# Substitutions in a nanobody designed against a Bacillota cell surface protein

The target is a cell surface protein from Bacillota.

Target sequence, possibly a single domain: MKKRSIRTGNLFALLTPVLLICAENPIYAATTQTAGSATVSYHVDPAYQVTIPVDTSMRFNETETSYGNIVVEQAQIEDGKCIQVSLLSDLNLKNSNNSKAVIPYQILAQDEAGSRPFTSAQYTKAGEETPLTIAIKKEDWKKAAAGEYADTVTFTISYVDKSE

Starting nanobody, numbered sequentially along the chain: QVQLVESGGGLVQAGGSLRLSCTASGRGFRILNMAWFRQAPGKEREFLATVIWGDGSTYYMDSVKGRFTISRDKGKNTVYLQMDSLKPEDTAVYYCTAIAITGDPEQYWGQGTQVTVSS

Predicted starting complex, target first:
Amino acid sequence: MKKRSIRTGNLFALLTPVLLICAENPIYAATTQTAGSATVSYHVDPAYQVTIPVDTSMRFNETETSYGNIVVEQAQIEDGKCIQVSLLSDLNLKNSNNSKAVIPYQILAQDEAGSRPFTSAQYTKAGEETPLTIAIKKEDWKKAAAGEYADTVTFTISYVDKSE
Amino acid sequence: QVQLVESGGGLVQAGGSLRLSCTASGRGFRILNMAWFRQAPGKEREFLATVIWGDGSTYYMDSVKGRFTISRDKGKNTVYLQMDSLKPEDTAVYYCTAIAITGDPEQYWGQGTQVTVSS
Repeated sequence: MKKRSIRTGNLFALLTPVLLICAENPIYAATTQTAGSATVSYHVDPAYQVTIPVDTSMRFNETETSYGNIVVEQAQIEDGKCIQVSLLSDLNLKNSNNSKAVIPYQILAQDEAGSRPFTSAQYTKAGEETPLTIAIKKEDWKKAAAGEYADTVTFTISYVDKSE
Repeated sequence: QVQLVESGGGLVQAGGSLRLSCTASGRGFRILNMAWFRQAPGKEREFLATVIWGDGSTYYMDSVKGRFTISRDKGKNTVYLQMDSLKPEDTAVYYCTAIAITGDPEQYWGQGTQVTVSS
């Protein structure tokens, strides 16, 4: 029995957010006022948590396999910022005994218009999801030499400005 | 379209250092991140390091952490890989890649630059 697998990158589910010091200046009560005022100030650090797909195996000749979802579990973030999830891969399953024997594949994002290749998405709210599918063309399955095939994909999760 | 051009590869003795550069060019694009991969003879292409373009955050594979440093110059659309304490097993073709937006985000690749580390 030959198993095919796609390995996810070694990315811990909990990423330490970039510690943003939301600078607030103390506000003095003016010494010449006849009535004092106080400012209640509060600092909230950005916090976010994203789940990415785990290791997945495909069956021989399956042209599409559900990979899993990118899920934003928590997003307490600043206005104008977003959580960027990027996927880096050469998109080739490599034979364990012959690295020149490859099966090309795609990772597709699913949306209302259909599916399209996924490389990156930006998120702002908890509960946002991107369903992902691993796709291999039937002709590429037919060309494959016997053996075990695998690839490792790298997900990065970062906190950036929306237009970046 | 975005084109990536690597430079800085060459021959170096074990223990030496080398700095790779990769410049993105084109019209009407924004870089989301850039990364370095390598492929040694007879081995699969492997991810090494990435830099997030907006905030400069970096991530490294354990095999190169502490020896390699990725950095970027936003003004030049250029990513660098400083490679120190080079070993013969670092001999490979080094590839630059970028995720950039011209419409939808797409991943672009350079042609690669050869690094050879002699003992």

Every structure and binding outcome described here comes from computational prediction, and none has been measured.

## 1. D104->P

The predicted effect of D104->P, in CDR3 of the binder, is an increase in binding. The aspartate forms a salt bridge with target R116, whereas the proline has no persistent contact with the target. The contacts therefore do not explain the gain, although proline restricts the backbone and may steady the loop. This mutant becomes the working design.

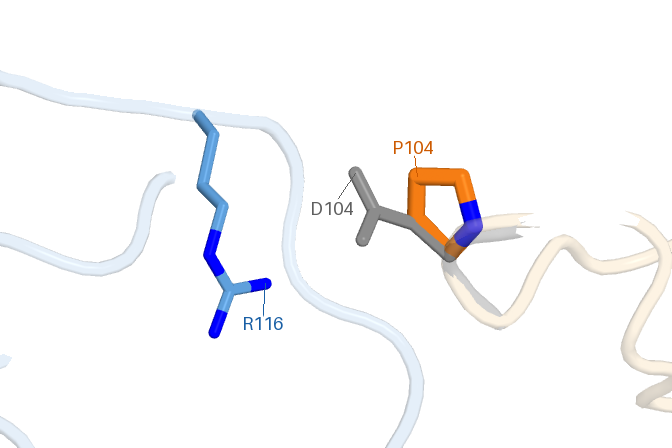
D104->P beside target R116, with the old side chain in gray, the new one in orange and the target in blue. Here and below, any dashes link polar atoms that lie close in one sampled model; some don't hold up in repeat predictions, and the text doesn't count them.

## 2. L32->I

L32->I, in CDR1, is predicted to bring a large loss of affinity. The leucine rests against Q84 on a target strand, and with isoleucine the nanobody can no longer be placed reliably on the target. The two residues have the same size and similar hydrophobicity, which suggests that shape matters: isoleucine branches closer to the backbone and may not fit the same space. L32 is retained.

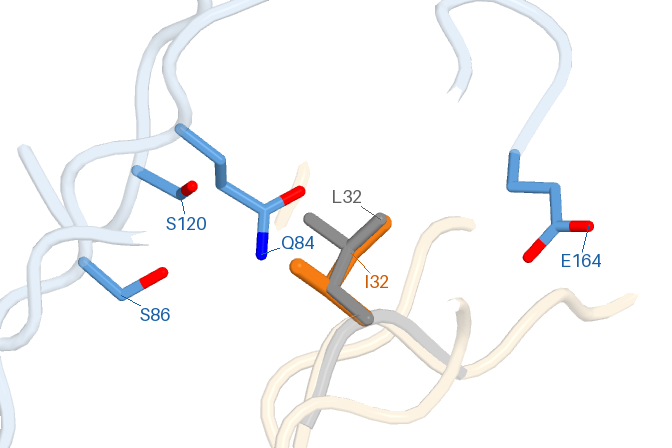
L32->I laid onto the earlier design's pose, with target Q84, S86, S120 and E164.

## 3. D55->A

Predicted binding under D55->A, in CDR2, is severely impaired. The aspartate only grazes target Y159 and V160, yet the alanine mutant has no well-defined binding mode. So light a contact hardly accounts for the result. Aspartate often stabilizes turns, and its role here may be to shape CDR2. The substitution is discarded.

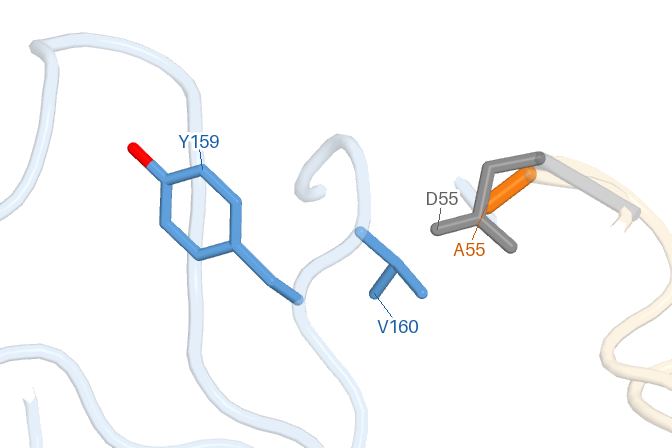
D55->A near target Y159 and V160.

## 4. D55->W

D55->W in the binder is expected to lower affinity sharply. A large aromatic ring could in principle extend the light contact with target Y159 and V160, but the placement of the nanobody again becomes uncertain. Since a small and a large replacement both fare badly, the likely cause is the loss of something aspartate supplies, such as its charge or its turn geometry. D55 stays.

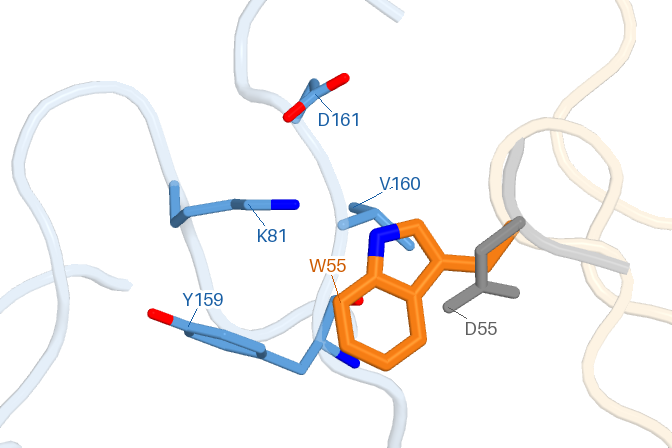
D55->W laid onto the earlier design's pose, with target K81, Y159, V160 and D161.

## 5. L32->P and T50->N

Together, L32->P in CDR1 and T50->N in CDR2 give a large decrease in predicted binding. In the working design, L32 lies against target Q84 and T50 brushes target L88 and T156. The mutant yields no dependable complex in which to examine the new side chains. The earlier sensitivity of position 32 makes proline a suspect, but the two effects cannot be separated. Neither substitution is kept.

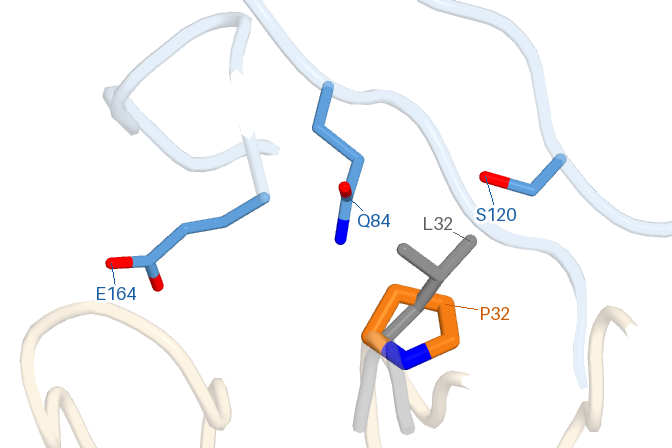
L32->P laid onto the earlier design's pose, with target Q84, S120 and E164.

## 6. E106->F

E106->F, in CDR3, registers as a loss of predicted affinity. Glutamate and phenylalanine both make only marginal contact with T119, in a target loop, so the contacts leave the decline unexplained. One possibility is that the substitution exposes a hydrophobic ring without providing a surface to bury it against. The working design keeps E106.

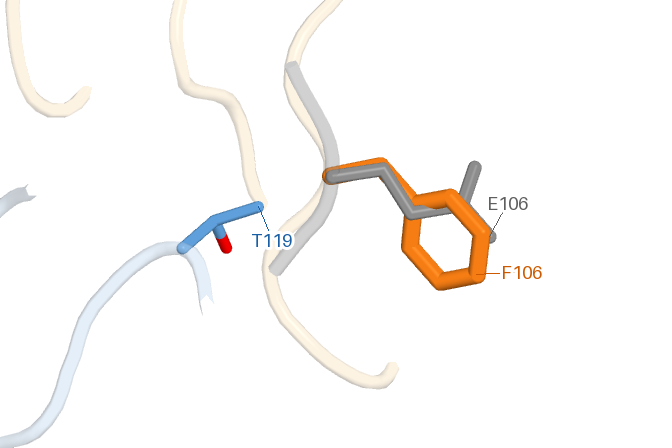
E106->F next to target T119.

## 7. I99->Y

With I99->Y, in CDR3, binding to the target is predicted to be much weaker. The isoleucine sits against target L88 and T119, where an aliphatic side chain complements the leucine and the methyl group of the threonine. Tyrosine leaves the binding mode unresolved. Its long, flat ring and polar tip may be a poor match for this space, and I99 is retained.

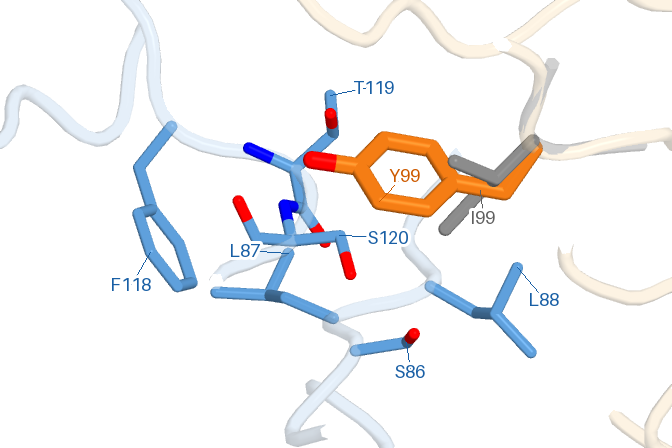
I99->Y laid onto the earlier design's pose, with target S86, L87, L88, F118, T119 and S120.

## 8. N33->Q

N33->Q, in CDR1 of the binder, is expected to raise affinity. The asparagine only skims target Q84, S86 and L88, while the glutamine forms hydrogen bonds with target S86 and T156. Both side chains end in an amide, so the extra methylene probably supplies the reach needed to meet these hydroxyl-bearing strand residues. The gain comes despite framework E44 now lying near the like charge of target D151. Q33 joins P104 in the working design.

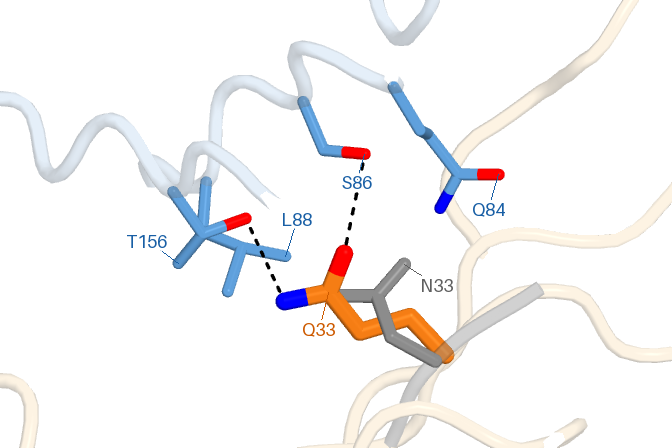
N33->Q among target Q84, S86, L88 and T156.

## 9. T102->V

The prediction for T102->V, in CDR3, is essentially no change in binding. Neither residue engages the target in a sustained way. Valine preserves the shape of threonine while replacing its hydroxyl with a methyl group, so the hydroxyl appears dispensable. The working design is unchanged.

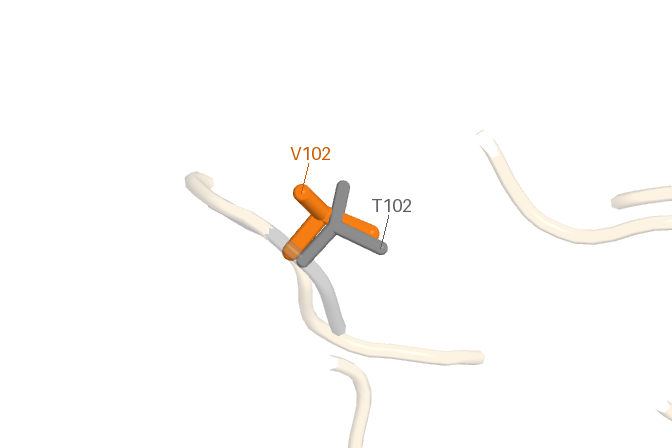
T102->V, with no target residue close enough to be drawn.

## 10. Q33->N and P105->A

The pairing of Q33->N in CDR1 with P105->A in CDR3 points to a large loss of predicted affinity. Asparagine gives up the hydrogen bonds to target S86 and T156 and returns to glancing contacts. Alanine keeps the backbone hydrogen bond that P105 makes with target T119, but loses the ring's contact with target S120. Elsewhere, binder Y59 meets target L20 and binder E44 no longer lies near target D151.

Mutant 8 already shows that asparagine is the poorer residue at position 33. The larger difference here suggests that removing the proline adds a cost of its own. Both substitutions are discarded.

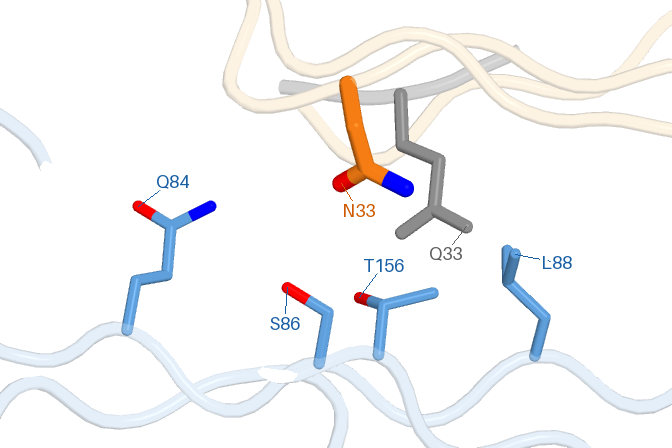
Q33->N with target Q84, S86, L88 and T156.

## 11. I99->Q

Binding under I99->Q, in CDR3, is predicted to be strongly impaired. The substitution puts a flexible, polar side chain where isoleucine meets target L88 and T119, and no reliable docked arrangement emerges. Taken with the tyrosine mutant, this suggests that the site prefers a compact, nonpolar residue. I99 remains in place.

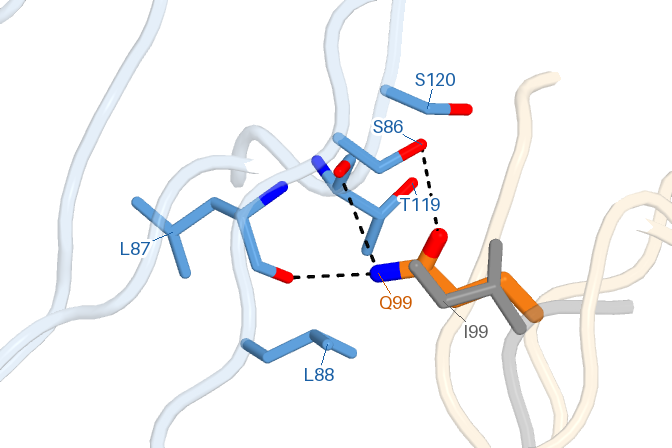
I99->Q with target S86, L87, L88, T119 and S120.

## 12. T102->P

T102->P, in CDR3 of the binder, is expected to leave affinity roughly intact. Like threonine and valine, proline makes no lasting contact with the target here. The position seems to tolerate even a constrained backbone, but nothing is gained and T102 is kept.

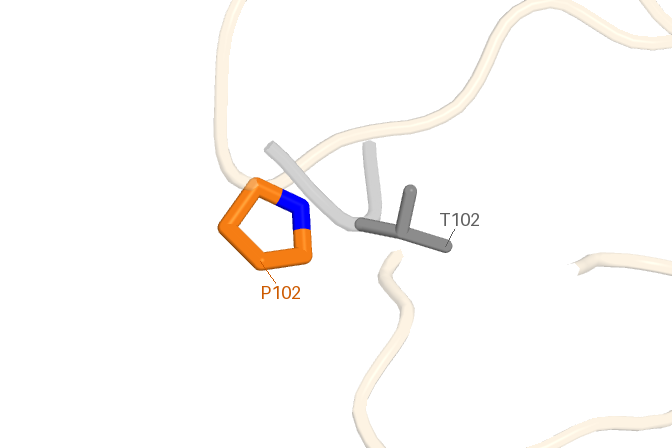
T102->P, with no target residue near enough to be shown.

## 13. I52->T and P104->D

The combination of I52->T in CDR2 and P104->D in CDR3 produces an increase in predicted binding. Isoleucine simply lies against target S158, whereas threonine preserves that contact and adds a hydrogen bond to it. The restored D104 approaches target R116 only loosely, without re-forming the original salt bridge.

The rest of the interface also adjusts. The backbone of binder L32 and the side chain of binder Q33 gain hydrogen bonds with target Q84, and Q33 settles against target S86. Binder F47 and Q107 lose contact with target L88, and binder E44 is no longer close to target D151.

Threonine is a plausible source of the gain, since aspartate was the less favorable residue at position 104 in mutant 1, but I52->T is not tested alone. Both substitutions enter the working design.

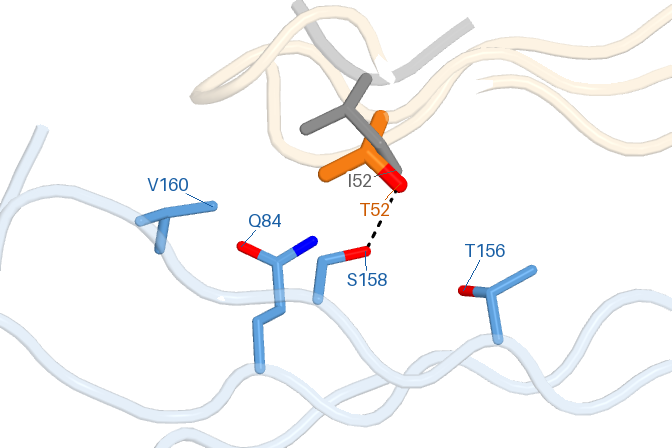
I52->T with target Q84, T156, S158 and V160.

## 14. S57->L and Y59->F

S57->L with Y59->F, both in CDR2, signals a large drop in predicted affinity. Position 57 exchanges a faint contact with target S158 for equally faint ones with target Y159 and V160. Y59 leans on target T154, and phenylalanine, which lacks its hydroxyl, does not maintain this contact.

Binder L32 also loses its backbone hydrogen bond to target Q84, while binder Q33 and A35 lose their packing against target S86 and L88, respectively. New contacts do not compensate, including a salt bridge between binder R45 and target D90 and packing of binder F47 and T52 against target L88 and V160. The pattern suggests a shift that loosens CDR1, though neither substitution can be singled out. Both are dropped.

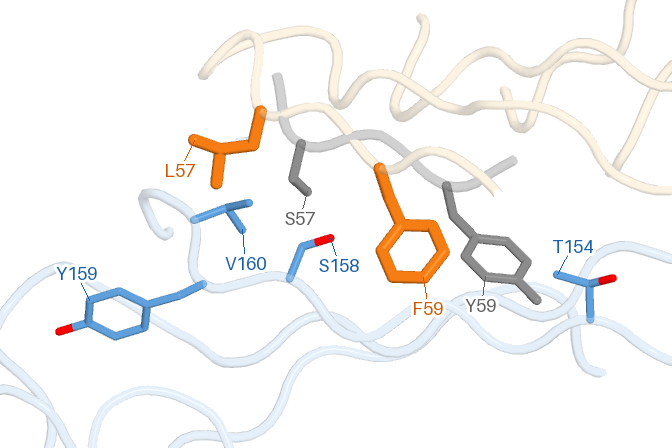
S57->L and Y59->F with target T154, S158, Y159 and V160.

## 15. T52->A

Predicted binding under T52->A, in CDR2, is greatly reduced. Alanine cannot make the side-chain hydrogen bond to target S158 and has only slight contact with target Q84, S158 and V160. Binder Q33 also loses its hydrogen bond to target T156, and binder Y59 leaves target T154. A new hydrogen bond from binder R30 to target S163 and a contact between binder I99 and target S120 do not offset these losses. T52 thus appears to help align its neighbors along the target strand, and it is retained.

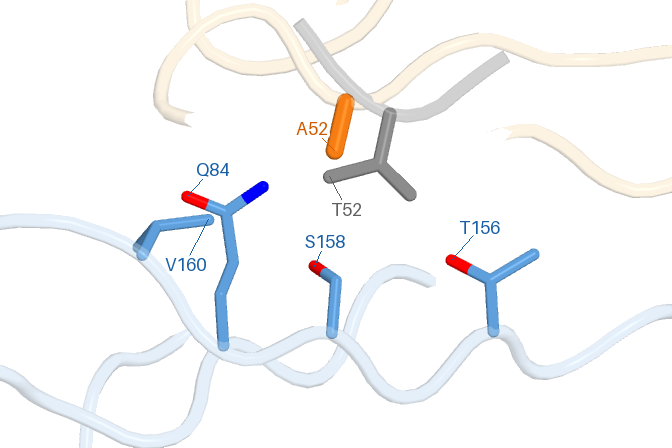
T52->A with target Q84, T156, S158 and V160.

## The best design and what the target favors

Mutant 13 is the best design overall, with a confidently modelled interface and far better predicted binding than the starting nanobody. Because position 104 returns to aspartate, it differs from the start only by N33->Q and I52->T.

Its sequence is: QVQLVESGGGLVQAGGSLRLSCTASGRGFRILQMAWFRQAPGKEREFLATVTWGDGSTYYMDSVKGRFTISRDKGKNTVYLQMDSLKPEDTAVYYCTAIAITGDPEQYWGQGTQVTVSS

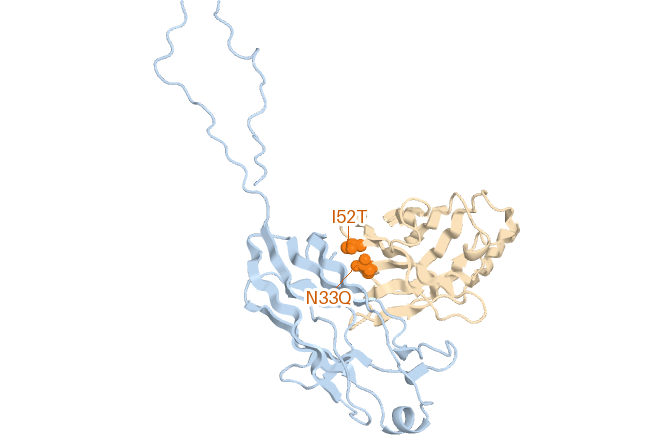
The whole final complex, with the target in pale blue, the binder in pale orange and the side chains that differ from the start as orange spheres.

The predictions favor polar side chains of the right length against the polar residues of the target's strands. Glutamine at binder position 33 reaches target Q84, S86 and T156, and threonine at position 52 both packs against and hydrogen-bonds to target S158. Alongside them, the predictions favor leucine at binder position 32 by target Q84, aspartate at 55 by target V160, and a compact aliphatic residue, isoleucine, at 99 against target L88 and T119. Binder A35, F37 and T50 also surround target L88. On the less direct evidence of paired substitutions, binder S57, Y59 and P105 are worth preserving.

The binder's framework completes the modelled interface, with F47 on target T154, R45 and W109 on target D90, E44 on target K94, the G42 backbone bonded to target S99, and K74 paired with target E164. These positions are not varied, so their individual importance is unknown.

Binder position 102 tolerates both replacements tried, and the salt bridge from position 104 appears dispensable. The predictions disfavor shortening the side chain at binder position 33 or 52, reshaping L32, replacing D55, and introducing aromatic bulk at 99 or 106 or a polar amide at 99.